The target is a DUF2604 domain-containing protein from Alphaproteobacteria.

Target sequence: MSDKSNHKKGDDHGDGGDKKVDLTLVVSSTEVTVKAKLEDTLLEVAEIALKKSENLGRPVADWVLRKEDGEELDLSRTVASYGFNDGDLLSLALKAGVAG

Starting binder sequence: SSEVRRRVVEELEKVYLRALRRLIEAGRRKEAFKLYFFFRDFLENLLPRVGDDAEFEEALRELRERAIRLYREYLEREKAKQ

Backbone model:
């Protein structure tokens, strides 16, 4: 593989680790786009979205990420595990009852 | 009072649920998405604070369920067009 780095890295025969998907996250009312690698975790995606939307005052653990159909997403899972398409809409909002 | 709470339910339906339906019918997906999640989150945060009035609580739960059903039906129709 990078075995000597004499060919495409990322085990281009194994997993497509350099493929990306454009996700549109609405962080409360602020829309941001995250170009996410398929191997990225949703935790990383959420952190990028919080930074881009300047929502830096609370830890990512205080937020809930949901698909358009309402399903709560597991931040420890990868982008690949959910099968997103470019332009998919995700909601990132503070958990109900989180105190400031 | 029960009259104030009934009026609150009517205003929530008028301001949010009907607006959501209109945005869906207009095909304004991002705006419908934003309104839907705002309204859903608003109701979820309100519900724990009204637990001493069962009729009001039930009315708010019904509004939430109607919003969820409306948006799911929208998504199903959009999938069927593909």
């Amino acid at each position: 593989m990078s075995d000597k780095s004499n060919h495409k890295k990322g085990d281009d025969h194994g997993d497509g680790g350099d493929k990306k998907v454009d996700l549109t996250l609405v962080v409360s009312s602020t829309e941001v786009t995250v170009k996410a690698k398929l191997e990225d975790t949703l935790l990383e995606v959420a952190e990028i979205a919080l930074k881009k939307s300047e929502n830096l005052g609370r830890p990512v653990a205080d937020w809930v990420l949901r698909k358009e159909d309402g399903e709560e997403l597991d931040l420890s899972r990868t982008v690949a595990s959910y099968g997103f398409n470019d332009g998919d809409l995700l909601s990132l909002a503070l958990k109900a009852g989180v105190a400031g | 009072s029960s009259e104030v709470r009934r009026r609150v339910v009517e205003e929530l339906e008028k301001v949010y649920l009907r607006a959501l339906r209109r945005l869906i019918e207009a095909g304004r997906r991002k705006e419908a998405f934003k309104l839907y999640f705002f309204f859903r989150d608003f109701l979820e945060n309100l519900l724990p604070r009204v637990g001493d009035d069962a009729e009001f609580e039930e009315a708010l739960r019904e509004l939430r369920e109607r919003a969820i059903r409306l948006y799911r039906e929208y998504l199903e129709r959009e999938k069927a067009k593909q």

All structures and outcomes here are computed predictions, not measurements.

Hypothetically, would F33H make this binder worse at binding the target or better?

Prediction: Far worse than the reference, meaning the best design so far, which is currently the starting binder. F33, on the binder's second helix, rests against the target's strand residues V26, L89, L90 and S91 and its loop residue E68. With histidine there, the model finds no reliable binding arrangement. A smaller, more polar ring probably suits this largely greasy patch poorly.

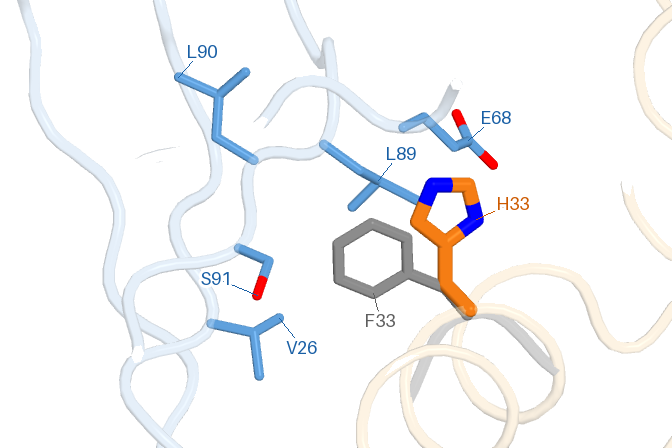
F33H overlaid on the reference pose near target V26, E68, L89, L90 and S91, with the old side chain gray, the new one orange and target residues blue. Each close-up shows one of several predicted models, with close polar atoms joined by dashes; some don't hold up in repeat predictions, and the text doesn't count them.

Does K30E+F37Y strengthen how the binder holds onto the target?

Prediction: No, binding gets much weaker. In the reference's second helix, K30 lies against target L89 and forms a salt bridge with target E31, while F37 meets target R66, E68 and S91. The variant cannot be placed with confidence. Glutamate could repel E31 and tyrosine's hydroxyl could be awkward to accommodate, but this trial cannot separate the two.

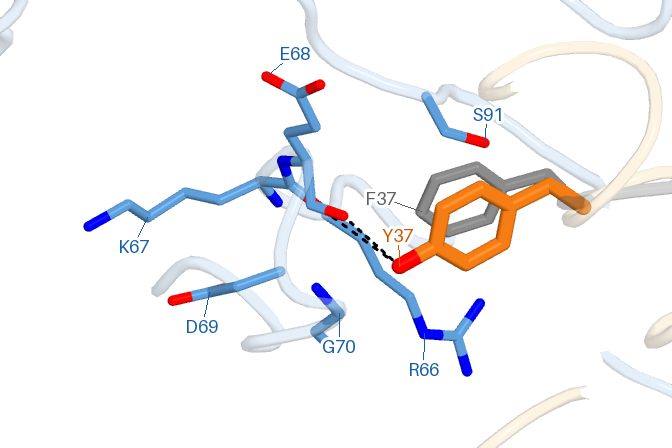
F37Y beside target R66, E68 and S91.

Would R29Q+F33L disrupt binding to the target?

Prediction: Yes, severely, and the binder shifts position. In the second helix, R29's salt bridge to target E68 goes, and Q29 finds no lasting partner. L33 keeps only L89 from the patch that phenylalanine covered. Binder K30 loses its contacts too. New hydrogen bonds, from binder K34 and Y36 to the target backbone at S29 and E68 respectively, evidently fail to compensate.

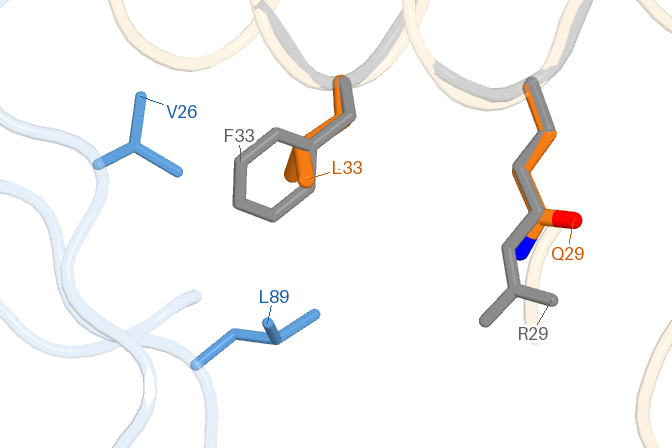
F33L and R29Q near target V26 and L89, with the old binder overlaid on the new pose.

Is there any binding benefit from K30M?

Prediction: No benefit, no harm, so the reference stays. Methionine gives up the salt bridge to target E31 but still lies against E31 and L89, and also reaches V26. Elsewhere, binder K34 gains packing against E31, while binder N45 loses its hold on target A96 and G97. Added nonpolar contact may offset the losses, which suggests that position 30 can do without a positive charge.

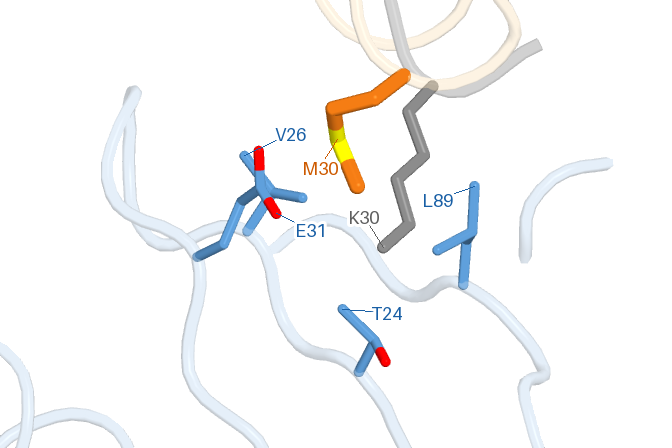
K30M among target T24, V26, E31 and L89.

Does the F33K variant represent an improvement in binding to the target?

Prediction: No, a large regression, with no dependable pose. Lysine might seem a natural partner for target E68, but it removes the flat ring that covers V26 and L89. Burying a charge beside those hydrophobic side chains is likely to be costly.

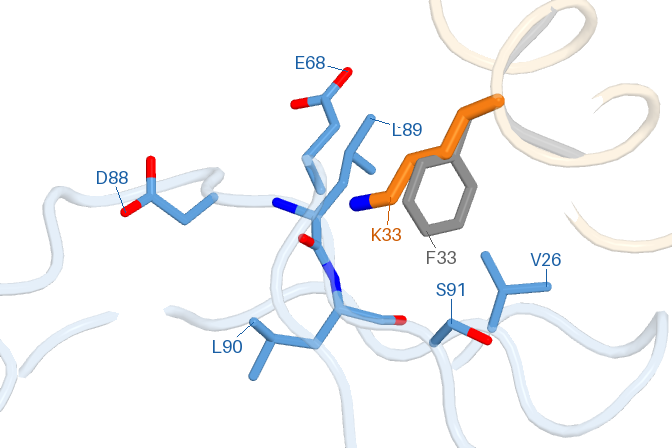
F33K overlaid on the reference pose, near target V26, E68, L89, L90 and S91.

Would F33W be a gain or a loss for binding to the target?

Prediction: A loss, though a milder one than with histidine or lysine. Tryptophan keeps all of phenylalanine's partners and adds a hydrogen bond to the backbone of target E68. However, binder F37 trades target R66 and E68 for V26 and A93, and binder K30 no longer nestles against E31. The larger ring seems to fit at its neighbors' expense.

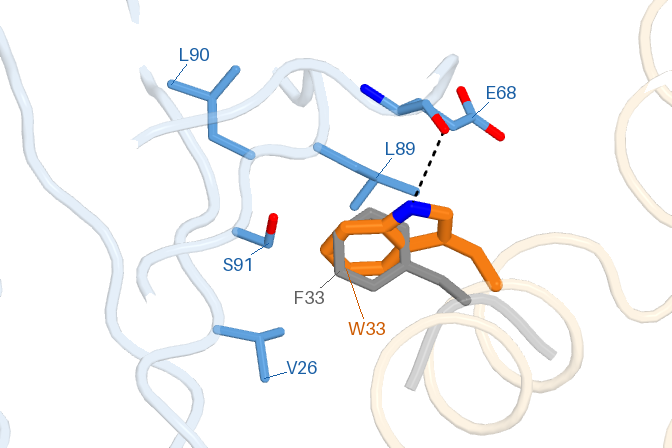
F33W against target V26, E68, L89, L90 and S91.

In principle, would Y71R make the binder worse at binding the target or better?

Prediction: Far worse. Y71, on the binder's third helix, both leans on target E68 and hydrogen bonds to it. Arginine could offer that glutamate an opposite charge, yet no convincing complex emerges. The shape and rigidity of tyrosine may matter more here than charge attraction.

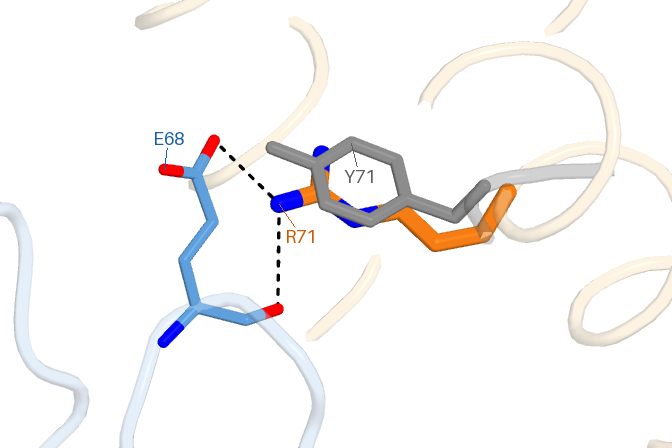
Y71R beside target E68.

Does Y71F+L75I strengthen the binder's grip on the target?

Prediction: No, binding weakens drastically, and the binder's placement becomes uncertain. Phenylalanine keeps the ring at 71 but lacks the hydroxyl that bonds to target E68. L75, one helical turn along, normally sits against target E68 and D69, and isoleucine moves its branch closer to the backbone. Either replacement, or both, could unsettle the fit to this loop.

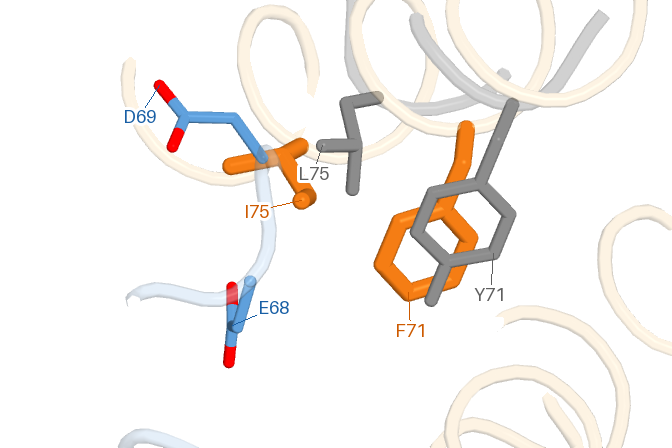
L75I and Y71F near target E68 and D69.

Would R29Q+Y36W disrupt binding to the target?

Prediction: Yes, binding is disrupted. Q29 exchanges the salt bridge with target E68 for a hydrogen bond and also contacts L89. At position 36, also in the second helix, tyrosine only grazes E68, and tryptophan merely brushes E68, D69 and G70. Binder F37 leaves R66 and E68 for V26, S28 and A93, and binder K30 loses L89. The missing charge and added bulk are both plausible causes.

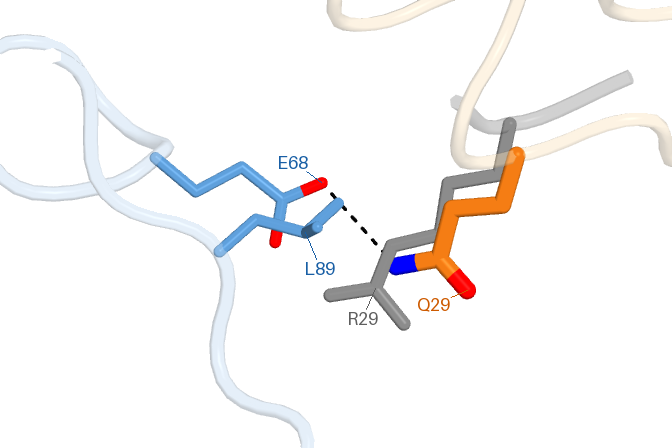
R29Q next to target E68 and L89.

Does F33K+R40K bring any binding benefit?

Prediction: None. It's a major liability, leaving no trustworthy pose. R40, in the binder's second helix, sits close to the similarly charged target R66, and lysine retains that positive charge. Since F33K alone already fares very badly by removing the ring from the hydrophobic patch, little can be learned about R40K.

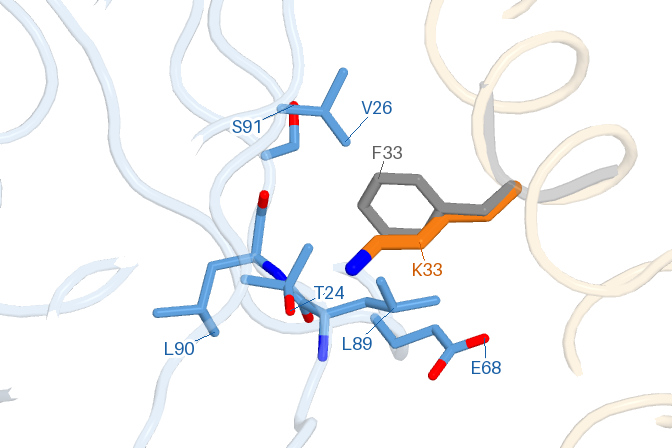
F33K overlaid on the reference pose, among target T24, V26, E68, L89, L90 and S91.

Is the F37W+L75F variant an improvement in binding to the target?

Prediction: No, a regression. W37 keeps target R66 and S91 but swaps E68 for G70, and F75 meets E68 and D69 just as leucine did. Binder N45 also slips off target A96. The larger side chains may spoil a close fit around the loop, though neither can be singled out.

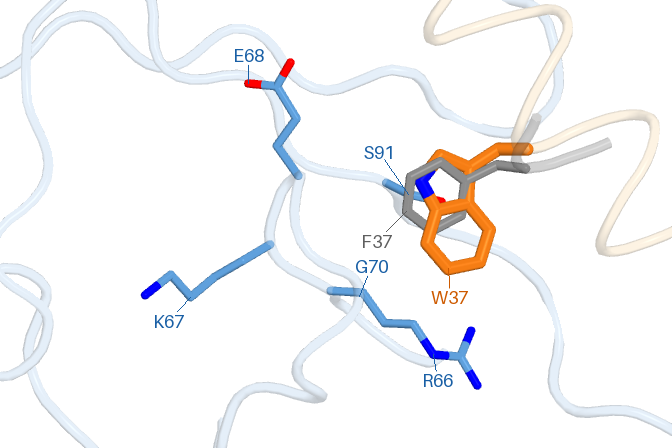
F37W beside target R66, K67, E68, G70 and S91.

Would Y71K be a gain or a loss for binding to the target?

Prediction: A large loss. Tyrosine's packing and hydrogen bond with target E68 give way to a complex the model cannot settle on. Together with the arginine result, this suggests that a flexible, positive side chain is no substitute for tyrosine, even beside an acidic loop.

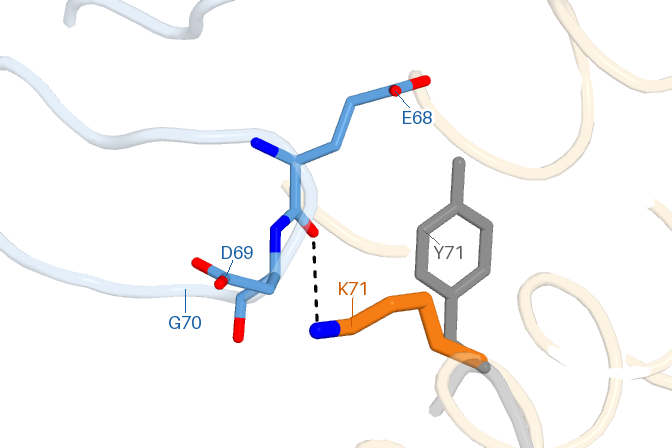
Y71K near target E68, D69 and G70.

Hypothetically, would R29K+F33A leave the binder worse or better at binding the target?

Prediction: Far worse, with no credible docking arrangement. Lysine preserves the charge that R29 uses to pair with target E68, whereas alanine strips away the ring covering V26, L89, L90 and S91. Earlier trials make position 33 the likelier cause, but R29K is not tested alone.

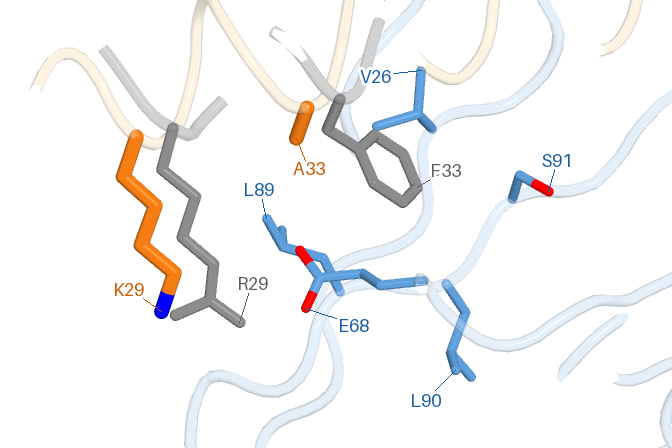
F33A and R29K near target V26, E68, L89, L90 and S91.

Does R40Q+L75G strengthen the binder's hold on the target?

Prediction: No, binding gets far weaker, and no well-defined pose remains. Glutamine removes a positive charge near target R66, which should ease repulsion. Glycine, however, deletes the side chain resting on target E68 and D69 and tends to destabilize helices. Any benefit at position 40 could be masked by damage at 75.

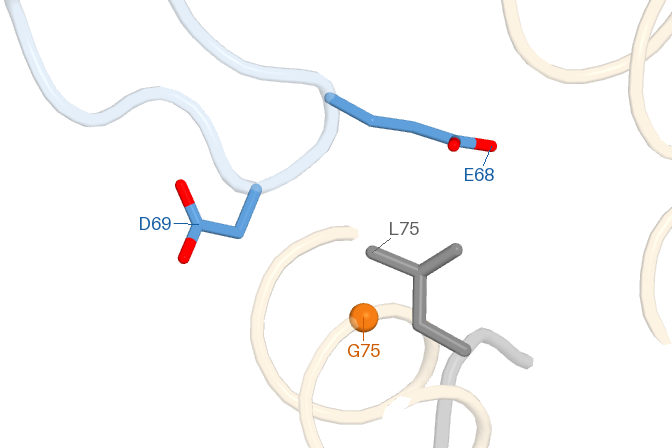
L75G opposite target E68 and D69.

Would R21K+P48V disrupt binding to the target?

Prediction: No, it enhances binding, and this variant becomes the reference. Position 21, in the binder's first helix, has no persistent target contact as either arginine or lysine. P48, in the second helix, has none either, but V48 settles against A96 in a target loop. Neighboring binder R49 gains a hydrogen bond to the backbone of target G100. Valine offers a hydrophobic surface, and removing proline may relax the helix. That makes P48V the likelier contributor, although no trial isolates it.

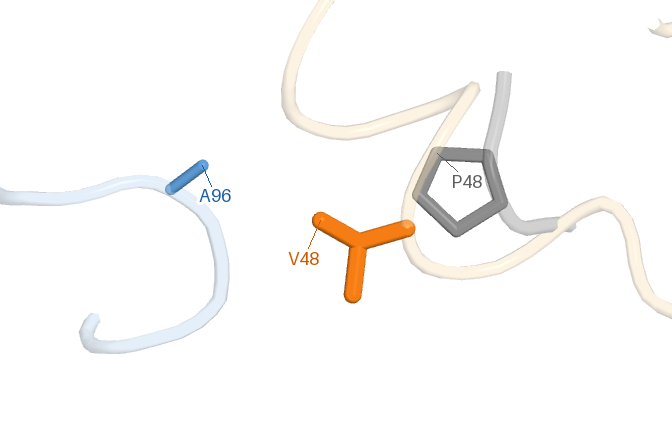
P48V beside target A96.

Is there any binding benefit from adding D41N?

Prediction: Yes, a benefit, and it joins R21K+P48V in the reference. Position 41, in the binder's second helix, makes only glancing contact with target strand residue A93 before and after, and binder R49's hydrogen bond to G100 disappears. The contacts therefore do not explain the gain. One possibility is that a neutral amide is easier to shield from water than aspartate's charge.

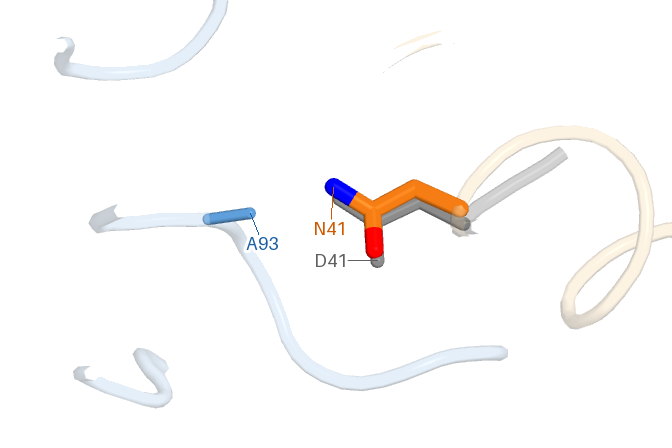
D41N beside target A93.

The best design overall is R21K+P48V+D41N, with a confidently modelled interface and far better predicted binding than the starting binder.

Final binder sequence: SSEVRRRVVEELEKVYLRALKRLIEAGRRKEAFKLYFFFRNFLENLLVRVGDDAEFEEALRELRERAIRLYREYLEREKAKQ

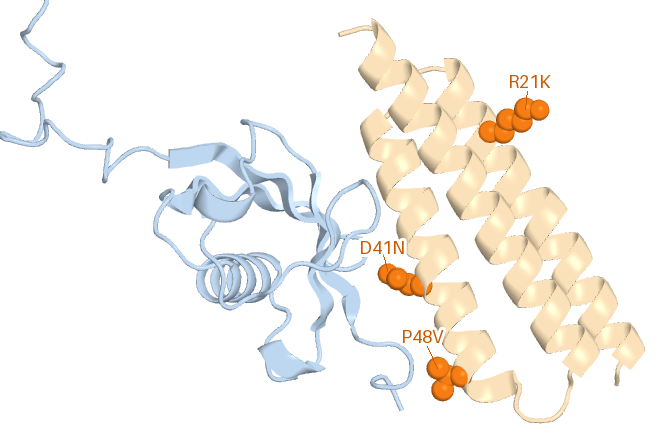
The whole final complex, with the target pale blue, the binder pale orange and the side chains that differ from the start shown as orange spheres.

For this target, the predictions favor a binder whose second helix lays phenylalanine 33 over the strand patch of V26, L89, L90 and S91. Histidine, lysine and even tryptophan fare worse there. They also favor keeping the binder residues around the target's E68 loop: R29 for a salt bridge, Y71 for packing and a hydrogen bond, and F37 and L75 for a close fit. The evidence is firmest for Y71, since the others change only in pairs.

Binder K30 and K34 pair with target E31, although methionine does about as well at 30. At the edge of the interface, the favored design keeps binder N45 against target A96 and G97, adds valine at 48 against A96, and has neutral asparagine at 41 near A93. Binder R40 remains close to target R66, and whether removing that like charge helps is unresolved.

The predictions argue against trading the rings at 33 and 71 for positive charges, enlarging side chains that already fit, or assuming that an extra hydrogen bond means a better design. The modelled gains come from leaving the central contacts intact and adjusting residues outside them.